# Designing a minibinder against a Mur ligase C-terminal domain

The target is a Mur ligase C-terminal domain-containing protein from a Gammaproteobacteria bacterium.

Target sequence: MAAAVQAMAELGLLNPSRVPQLCNVTLLGRLTRFDLAGQRVYLDVAHNPHAVVRLAAELSRRGCPSIRVVFGLYADKDVQAIIAAIGPMVRFWHLTQVSEARALPVEQLMTCLPAPDQARAEMTGSVQQALENAIRSSGGSDTIVVFGSFPVVGEALEYLDLQSGTRLQ

Starting binder sequence: MSIIIEFMMRIAELKRRGAPDEEVMDLAREVARRVITEEELEDLKEAQEYLKRKYGYPSNVEDVEREFREARRRNQ

This is the structural model for those sequences.
Amino acid sequence: MAAAVQAMAELGLLNPSRVPQLCNVTLLGRLTRFDLAGQRVYLDVAHNPHAVVRLAAELSRRGCPSIRVVFGLYADKDVQAIIAAIGPMVRFWHLTQVSEARALPVEQLMTCLPAPDQARAEMTGSVQQALENAIRSSGGSDTIVVFGSFPVVGEALEYLDLQSGTRLQ
Amino acid sequence: MSIIIEFMMRIAELKRRGAPDEEVMDLAREVARRVITEEELEDLKEAQEYLKRKYGYPSNVEDVEREFREARRRNQ
Repeated sequence: MAAAVQAMAELGLLNPSRVPQLCNVTLLGRLTRFDLAGQRVYLDVAHNPHAVVRLAAELSRRGCPSIRVVFGLYADKDVQAIIAAIGPMVRFWHLTQVSEARALPVEQLMTCLPAPDQARAEMTGSVQQALENAIRSSGGSDTIVVFGSFPVVGEALEYLDLQSGTRLQ
Repeated sequence: MSIIIEFMMRIAELKRRGAPDEEVMDLAREVARRVITEEELEDLKEAQEYLKRKYGYPSNVEDVEREFREARRRNQ
């Protein structure tokens, strides 16, 4: 799997300059996939409702109807609209917060979930813990999606890099 | 692969090598020439601000904006 991501980058499949302008509004190359402990992990920097609608649509196109999320958000984002945009496909919420003053506290993020979603959610203090929990709970069949803010994605990338799964040239 | 995620991964590599700030700024200009949409440009700027807060890298937002605009002009 890591070789497939690297081969795509080396073949220029992630180079939008070779794709017509209409194709640039498609989701080509938007999701970044890693394999960790046999699990599919996607990363996306989506952090507003419009971007999250596009993320959800792309996941559906890739045949990922049920996902686990690692999710943390800045306090100034439209949290209700973001949750509504992707919530119907979320099997479990691994909520987290990063060490930045702008982060929405994870306890507050939990209260923003609809009650049924709160029953399928947990709070963690770090992206690493959220990812480890998601992998442990997945059983190999779930897709894990990390999104919501640049720091969450950044910390996930650091964790994934340390696990020696995927490298892009 | 998202071009923004690619940028963040390449910055992580530069950080591991202890690369000078100029290499980081060159990379941001390179990516700015490749992004197509205003949304991607704004995401790149936000990624730069995150990396500045996390690692202390300088922000070259004006260069990034200029490179984007010049690249869009050439494609017209």

All structures and effects described here come from computation, and none was measured in an experiment.

## Helices 3 and 4 and their surroundings

What does R72I do in the binder's helix 4?

Result: The change is predicted to be neutral. Neither arginine nor isoleucine holds a steady contact with the target, although the pose shifts. The starting design remains the parent sequence, the best so far and the base for the next variant.

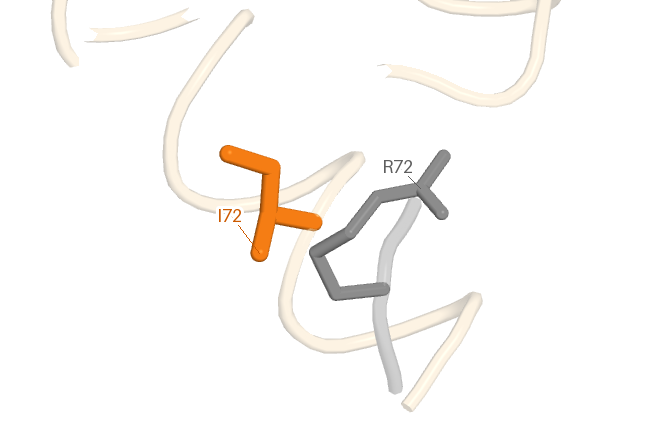
R72I, with no target residue near enough to draw; close-ups show old side chains in gray, new ones in orange and target residues in blue. Here and below, any dashes link polar atoms that lie close in one sampled model; the text goes by what most predictions agree on, which may be fewer bonds.

How does E46V+A47S fare in helix 3?

Result: Predicted affinity falls. Both positions still lie against target F150, but valine cannot make the hydrogen bond that E46 offers target H47. That loss may matter, as may a polar serine beside an aromatic ring; the pair does not separate them.

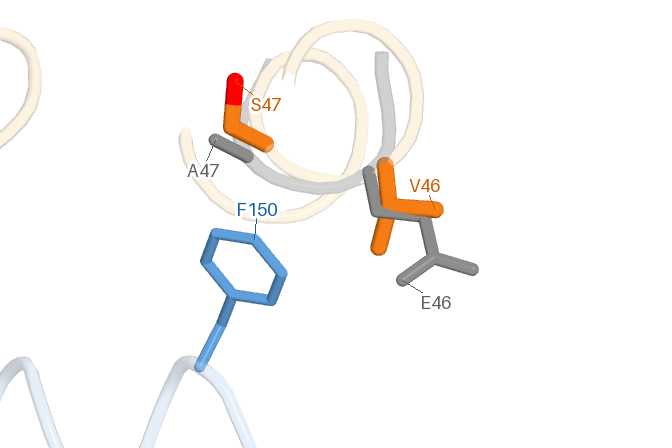
E46V+A47S beside target F150.

What happens when E39D shortens an acidic side chain in helix 3?

Result: The variant ranks about the same. Aspartate keeps the salt bridge to target R54, suggesting that either length can deliver the negative charge. The parent sequence stays.

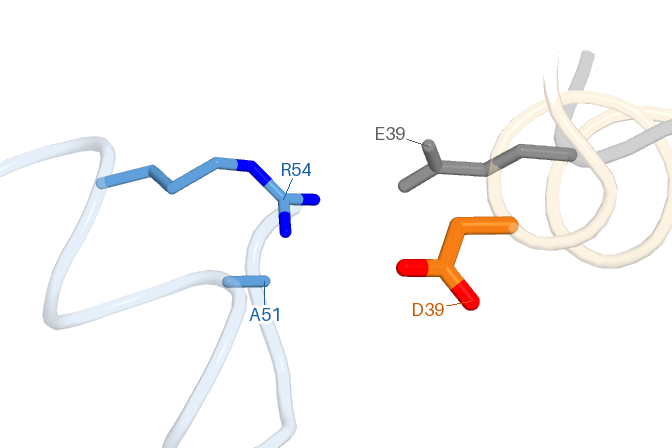
E39D with target A51 and R54.

What about I36E+K54R, in a loop and helix 3?

Result: The pair is predicted to strengthen binding and becomes the parent sequence. Binder K54 forms a salt bridge with target E158, whereas arginine, with its broad guanidinium group, reaches both E155 and E158. Position 36 has no steady target contact before or after. The added bridge is a plausible cause, but the pose also shifts and neither change is tested alone.

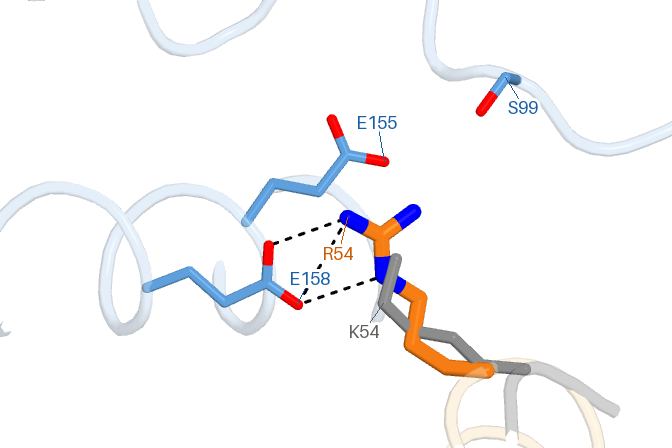
K54R with target S99, E155 and E158.

## Helices 1 and 3 around target F150 and L157

What does I4Q+A47F do across helices 1 and 3?

Result: It is computed to be strongly unfavorable. Glutamine keeps I4's contact with target F150 but loses the one with V45. Phenylalanine at 47 still touches F150, yet the pose moves, separating binder D43 from F150 and breaking the hydrogen bond from binder R53 to target Y74. Crowding by the ring and a less hydrophobic residue at 4 could both contribute.

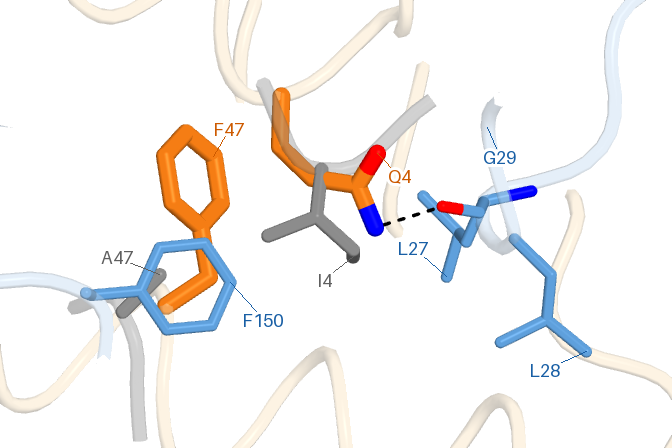
I4Q+A47F with target L27, L28, G29 and F150.

How does a larger side chain in helix 1, A12L, fare?

Result: Predicted affinity rises, and A12L is carried forward into the parent sequence. Alanine makes no steady target contact, while leucine reaches target L157 and E158. It probably fills spare room and extends the hydrophobic patch that binder I5, M8 and M9 form around L157. In the adjusted pose, binder E46 also hydrogen-bonds to target H47.

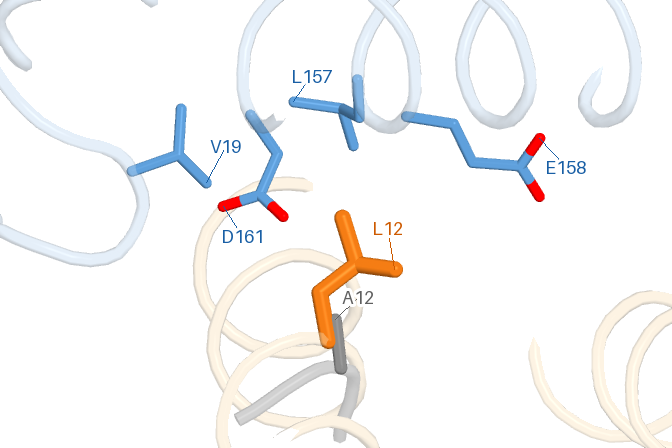
A12L with target V19, L157, E158 and D161.

What follows from S2Q+Y50V, in the opening loop and helix 3?

Result: This variant ranks far worse. Binder S2 makes hydrogen bonds involving the backbone with target R30 and T32, whereas glutamine only grazes that stretch. Binder Y50 spans target F150, P151 and G154, and the shorter valine no longer reaches G154. Glycine leaves an open surface that a flat ring can cover, so either loss could be costly.

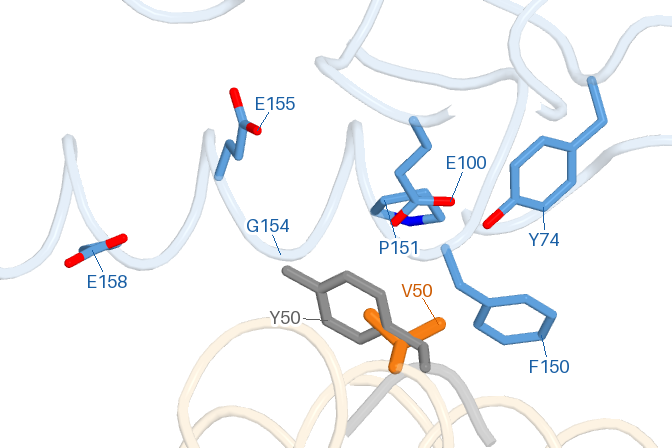
Y50V with nearby target residues, including F150, P151 and G154.

## Helix 2 and the later turns of helix 1

What is the effect of E30R+R34Q in helix 2?

Result: The pair is predicted to be deleterious. Neither original residue engages the target steadily; R30 now brushes target V19, and Q34 stays clear. The pose shifts and binder E46 loses its hydrogen bond to target H47, but the contacts offer no clear explanation.

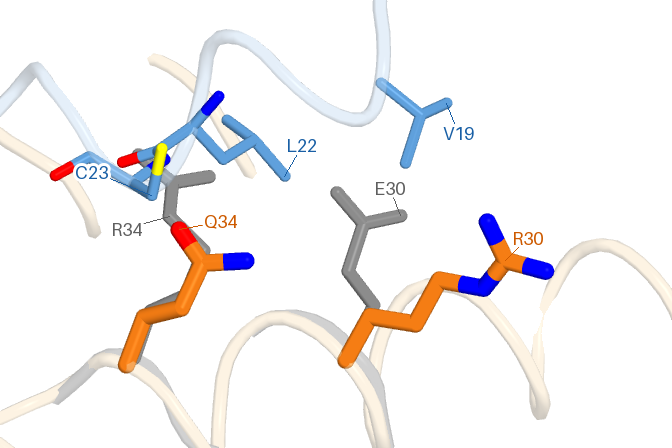
E30R+R34Q with target V19, L22 and C23.

What does R16H do in helix 1?

Result: Its computed effect is neutral, so the parent sequence keeps arginine. The salt bridge to target D161 gives way to a hydrogen bond and packing with the same residue. A full positive charge seems dispensable if a polar interaction remains.

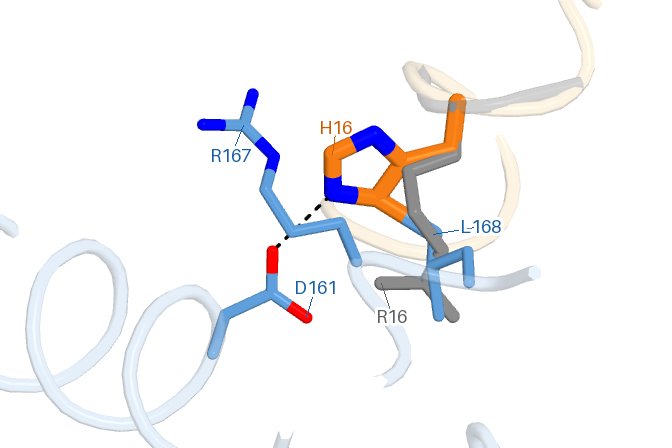
R16H with target D161, R167 and L168.

And E13R+E30R, which reverses charges in helices 1 and 2?

Result: These changes are predicted to weaken binding. Position 13, previously without a steady contact, gains a salt bridge to target D161, while position 30 stays unengaged. As the pose moves, binder R54 loses its bridge to target E155 and binder M9 leaves target F34. The new ion pair may not repay those losses, though E30R could also be responsible, having now appeared in another unfavorable pair.

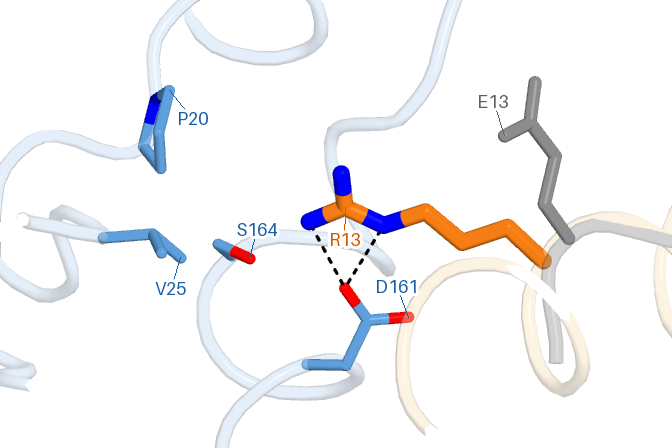
E13R with target P20, V25, D161 and S164.

How does the binder respond to R10G in helix 1?

Result: The variant ranks worse. Neither residue contacts the target steadily, but the pose shifts, parting binder L12 from target E158 and breaking the hydrogen bond from binder S2 to target T32. Glycine is a poor helix former and may loosen the helix that positions these residues.

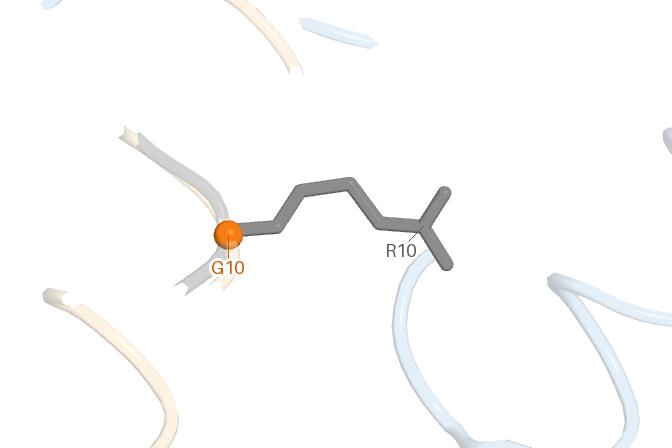
R10G, with no target residue close enough to be shown.

## The face of helix 3 and its neighbors in helix 1

What happens with L12D+Y50E, which puts acids in helices 1 and 3?

Result: Predicted affinity falls sharply. Aspartate only skims target L157 and gives up leucine's contact with E158. Glutamate at 50 keeps target F150 and P151 but, like valine earlier, misses G154, and binder R54 loses its bridge to target E155. Both changes bring negative charge to a hydrophobic patch bordered by acids, so poorer packing and repulsion are likely, in unknown shares.

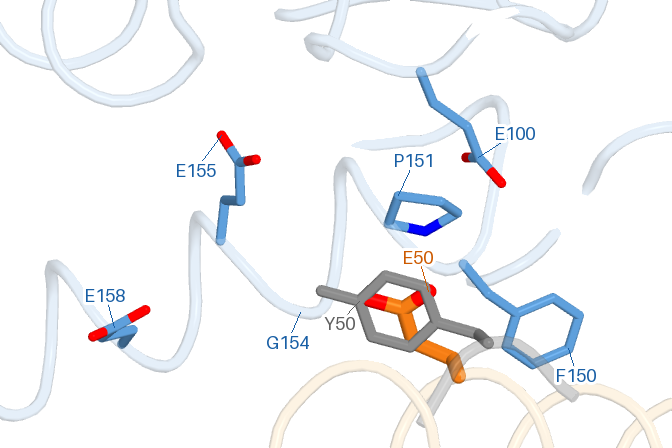
Y50E with target E100, F150, P151, G154, E155 and E158.

What does removing a charge with E46Q do?

Result: The change is predicted to be neutral and is not kept. Glutamine preserves both the hydrogen bond to target H47 and the packing against F150. Together with the earlier valine variant, this suggests that a polar group with enough reach matters more here than charge.

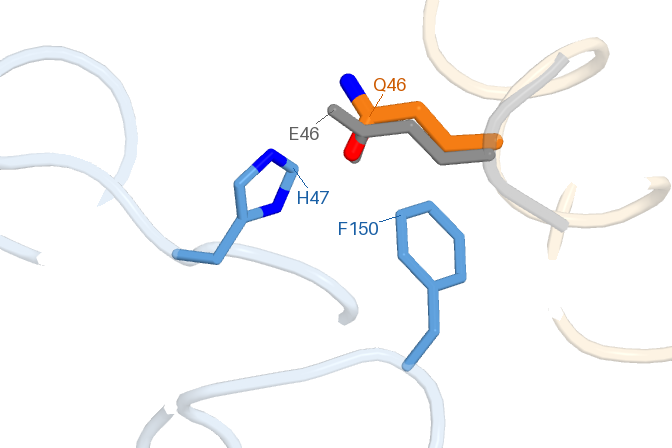
E46Q with target H47 and F150.

How does D43E+Y55L fare in helix 3?

Result: The combination is computed to be highly unfavorable. Binder D43 rests against target F150, while glutamate makes only glancing contact with F150 and V45. Binder Y55 packs against target E158 and hydrogen-bonds to it, but leucine has no hydroxyl and holds no steady contact. Losing that tyrosine is a plausible cause, although the changes are not separated.

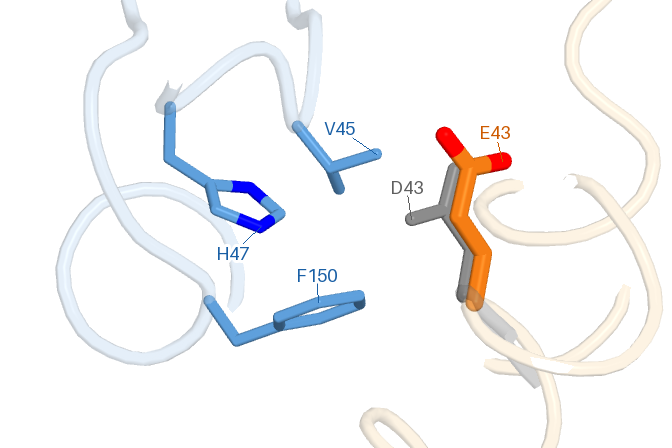
D43E with target V45, H47 and F150.

What about exchanging one basic residue for another with R16K?

Result: Predicted affinity holds level, and the parent sequence is unchanged. Lysine retains the salt bridge to target D161 and also packs against it, so this site appears to accept either positive group.

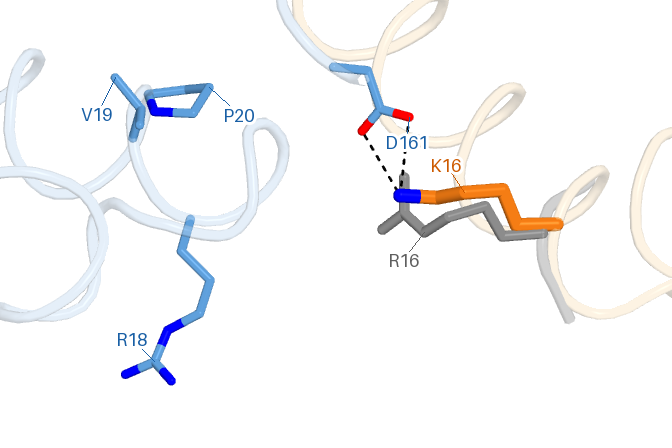
R16K with target R18, V19, P20 and D161.

What is the effect of A47P within helix 3?

Result: It is predicted to be strongly deleterious. Proline still touches target F150, but the pose changes, with binder D43 leaving F150 and binder M1 and S2 losing their contacts with target T32. Proline lacks the backbone NH that a helix needs and probably distorts this segment. Serine and phenylalanine also appear here only in unfavorable variants, which fits a preference for small, helix-friendly alanine.

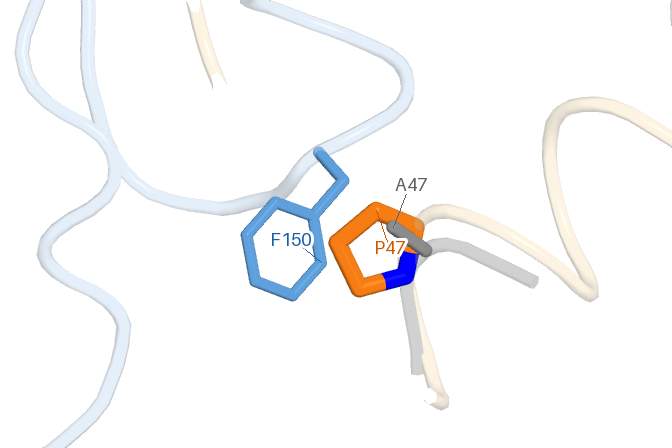
A47P beside target F150.

What does the hydrophobic change D43L do in helix 3?

Result: The variant ranks about level with the parent sequence and is set aside. Leucine keeps the contact with target F150 and adds V45, while binder M1 and S2 lose their hold on target T32, so gain and loss may cancel. Aspartate is apparently not essential, which lends some support to Y55L as the costlier half of D43E+Y55L.

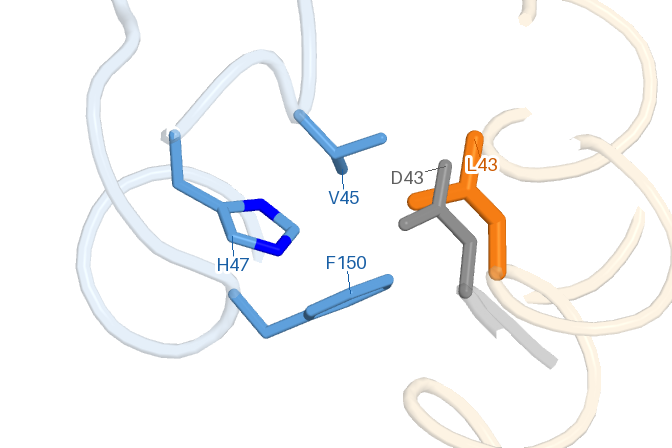
D43L with target V45, H47 and F150.

How does R16M fare in helix 1?

Result: Methionine is predicted to weaken binding, so arginine stays. It lies against target D161 without a salt bridge, and in the shifted pose binder M8 loses contact with target L157. Since histidine and lysine are both tolerated, D161 seems to want a partner that can donate a hydrogen bond.

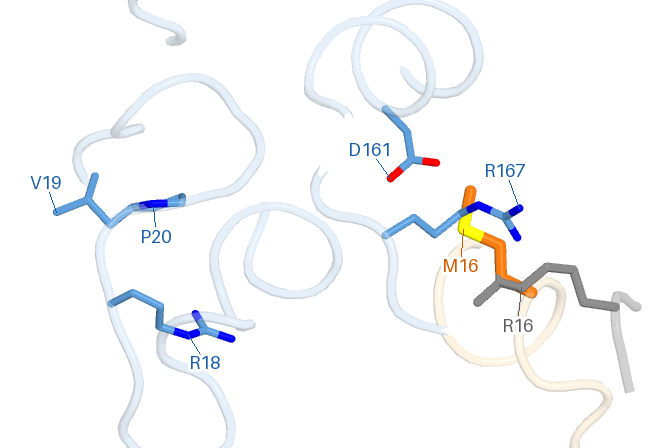
R16M with target R18, V19, P20, D161 and R167.

## What this target wants from a binder

The best design carries A12L+I36E+K54R. It ranks far better than the starting design, and its interface is predicted with confidence.

Final binder sequence: MSIIIEFMMRILELKRRGAPDEEVMDLAREVARRVETEEELEDLKEAQEYLKRRYGYPSNVEDVEREFREARRRNQ

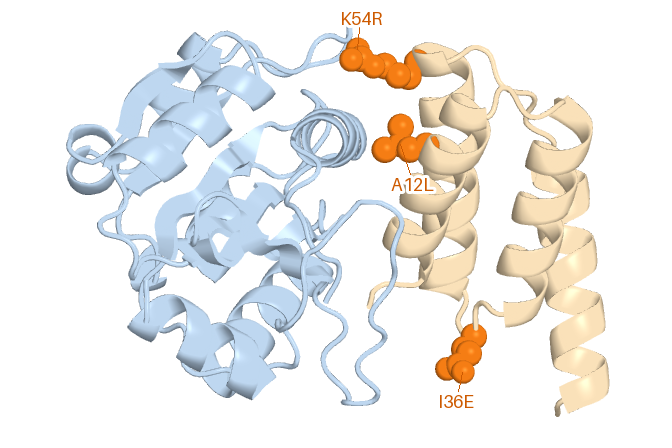
The whole final complex, with the target in pale blue, the binder in pale orange and side chains that differ from the start as orange spheres.

The predictions favor a hydrophobic center with polar partners around it. Binder I4, I5, M8 and M9 cover a surface made of target T32, F34, V45, F150, V153 and L157, and leucine at 12 extends that cover to E158. From helix 3, a small alanine at 47 and a broad tyrosine at 50 meet target F150, with the tyrosine continuing over P151 and G154. Position 43 accepts aspartate or leucine.

At the target's acidic edge, the modelled preference is for arginine at binder 54 facing E155 and E158, tyrosine at 55 facing E158, and arginine, lysine or histidine at 16 facing D161. Elsewhere, binder 46 can offer glutamate or glutamine to target H47, and binder 39 either acid to target R54. Binder S2 ties the opening loop to target R30 and T32, and binder R53, never varied, reaches target Y74 and E100. The evidence for positions 2, 4, 50, 54 and 55 comes only from paired changes.

The predictions argue against glycine at binder 10, proline at 47 and methionine at 16. With less certainty, they also disfavor bulk at 47, acids at 12 and 50, loss of the tyrosines at 50 and 55, and arginine at 30. A new contact is best judged by whether the rest of the modelled interface survives it.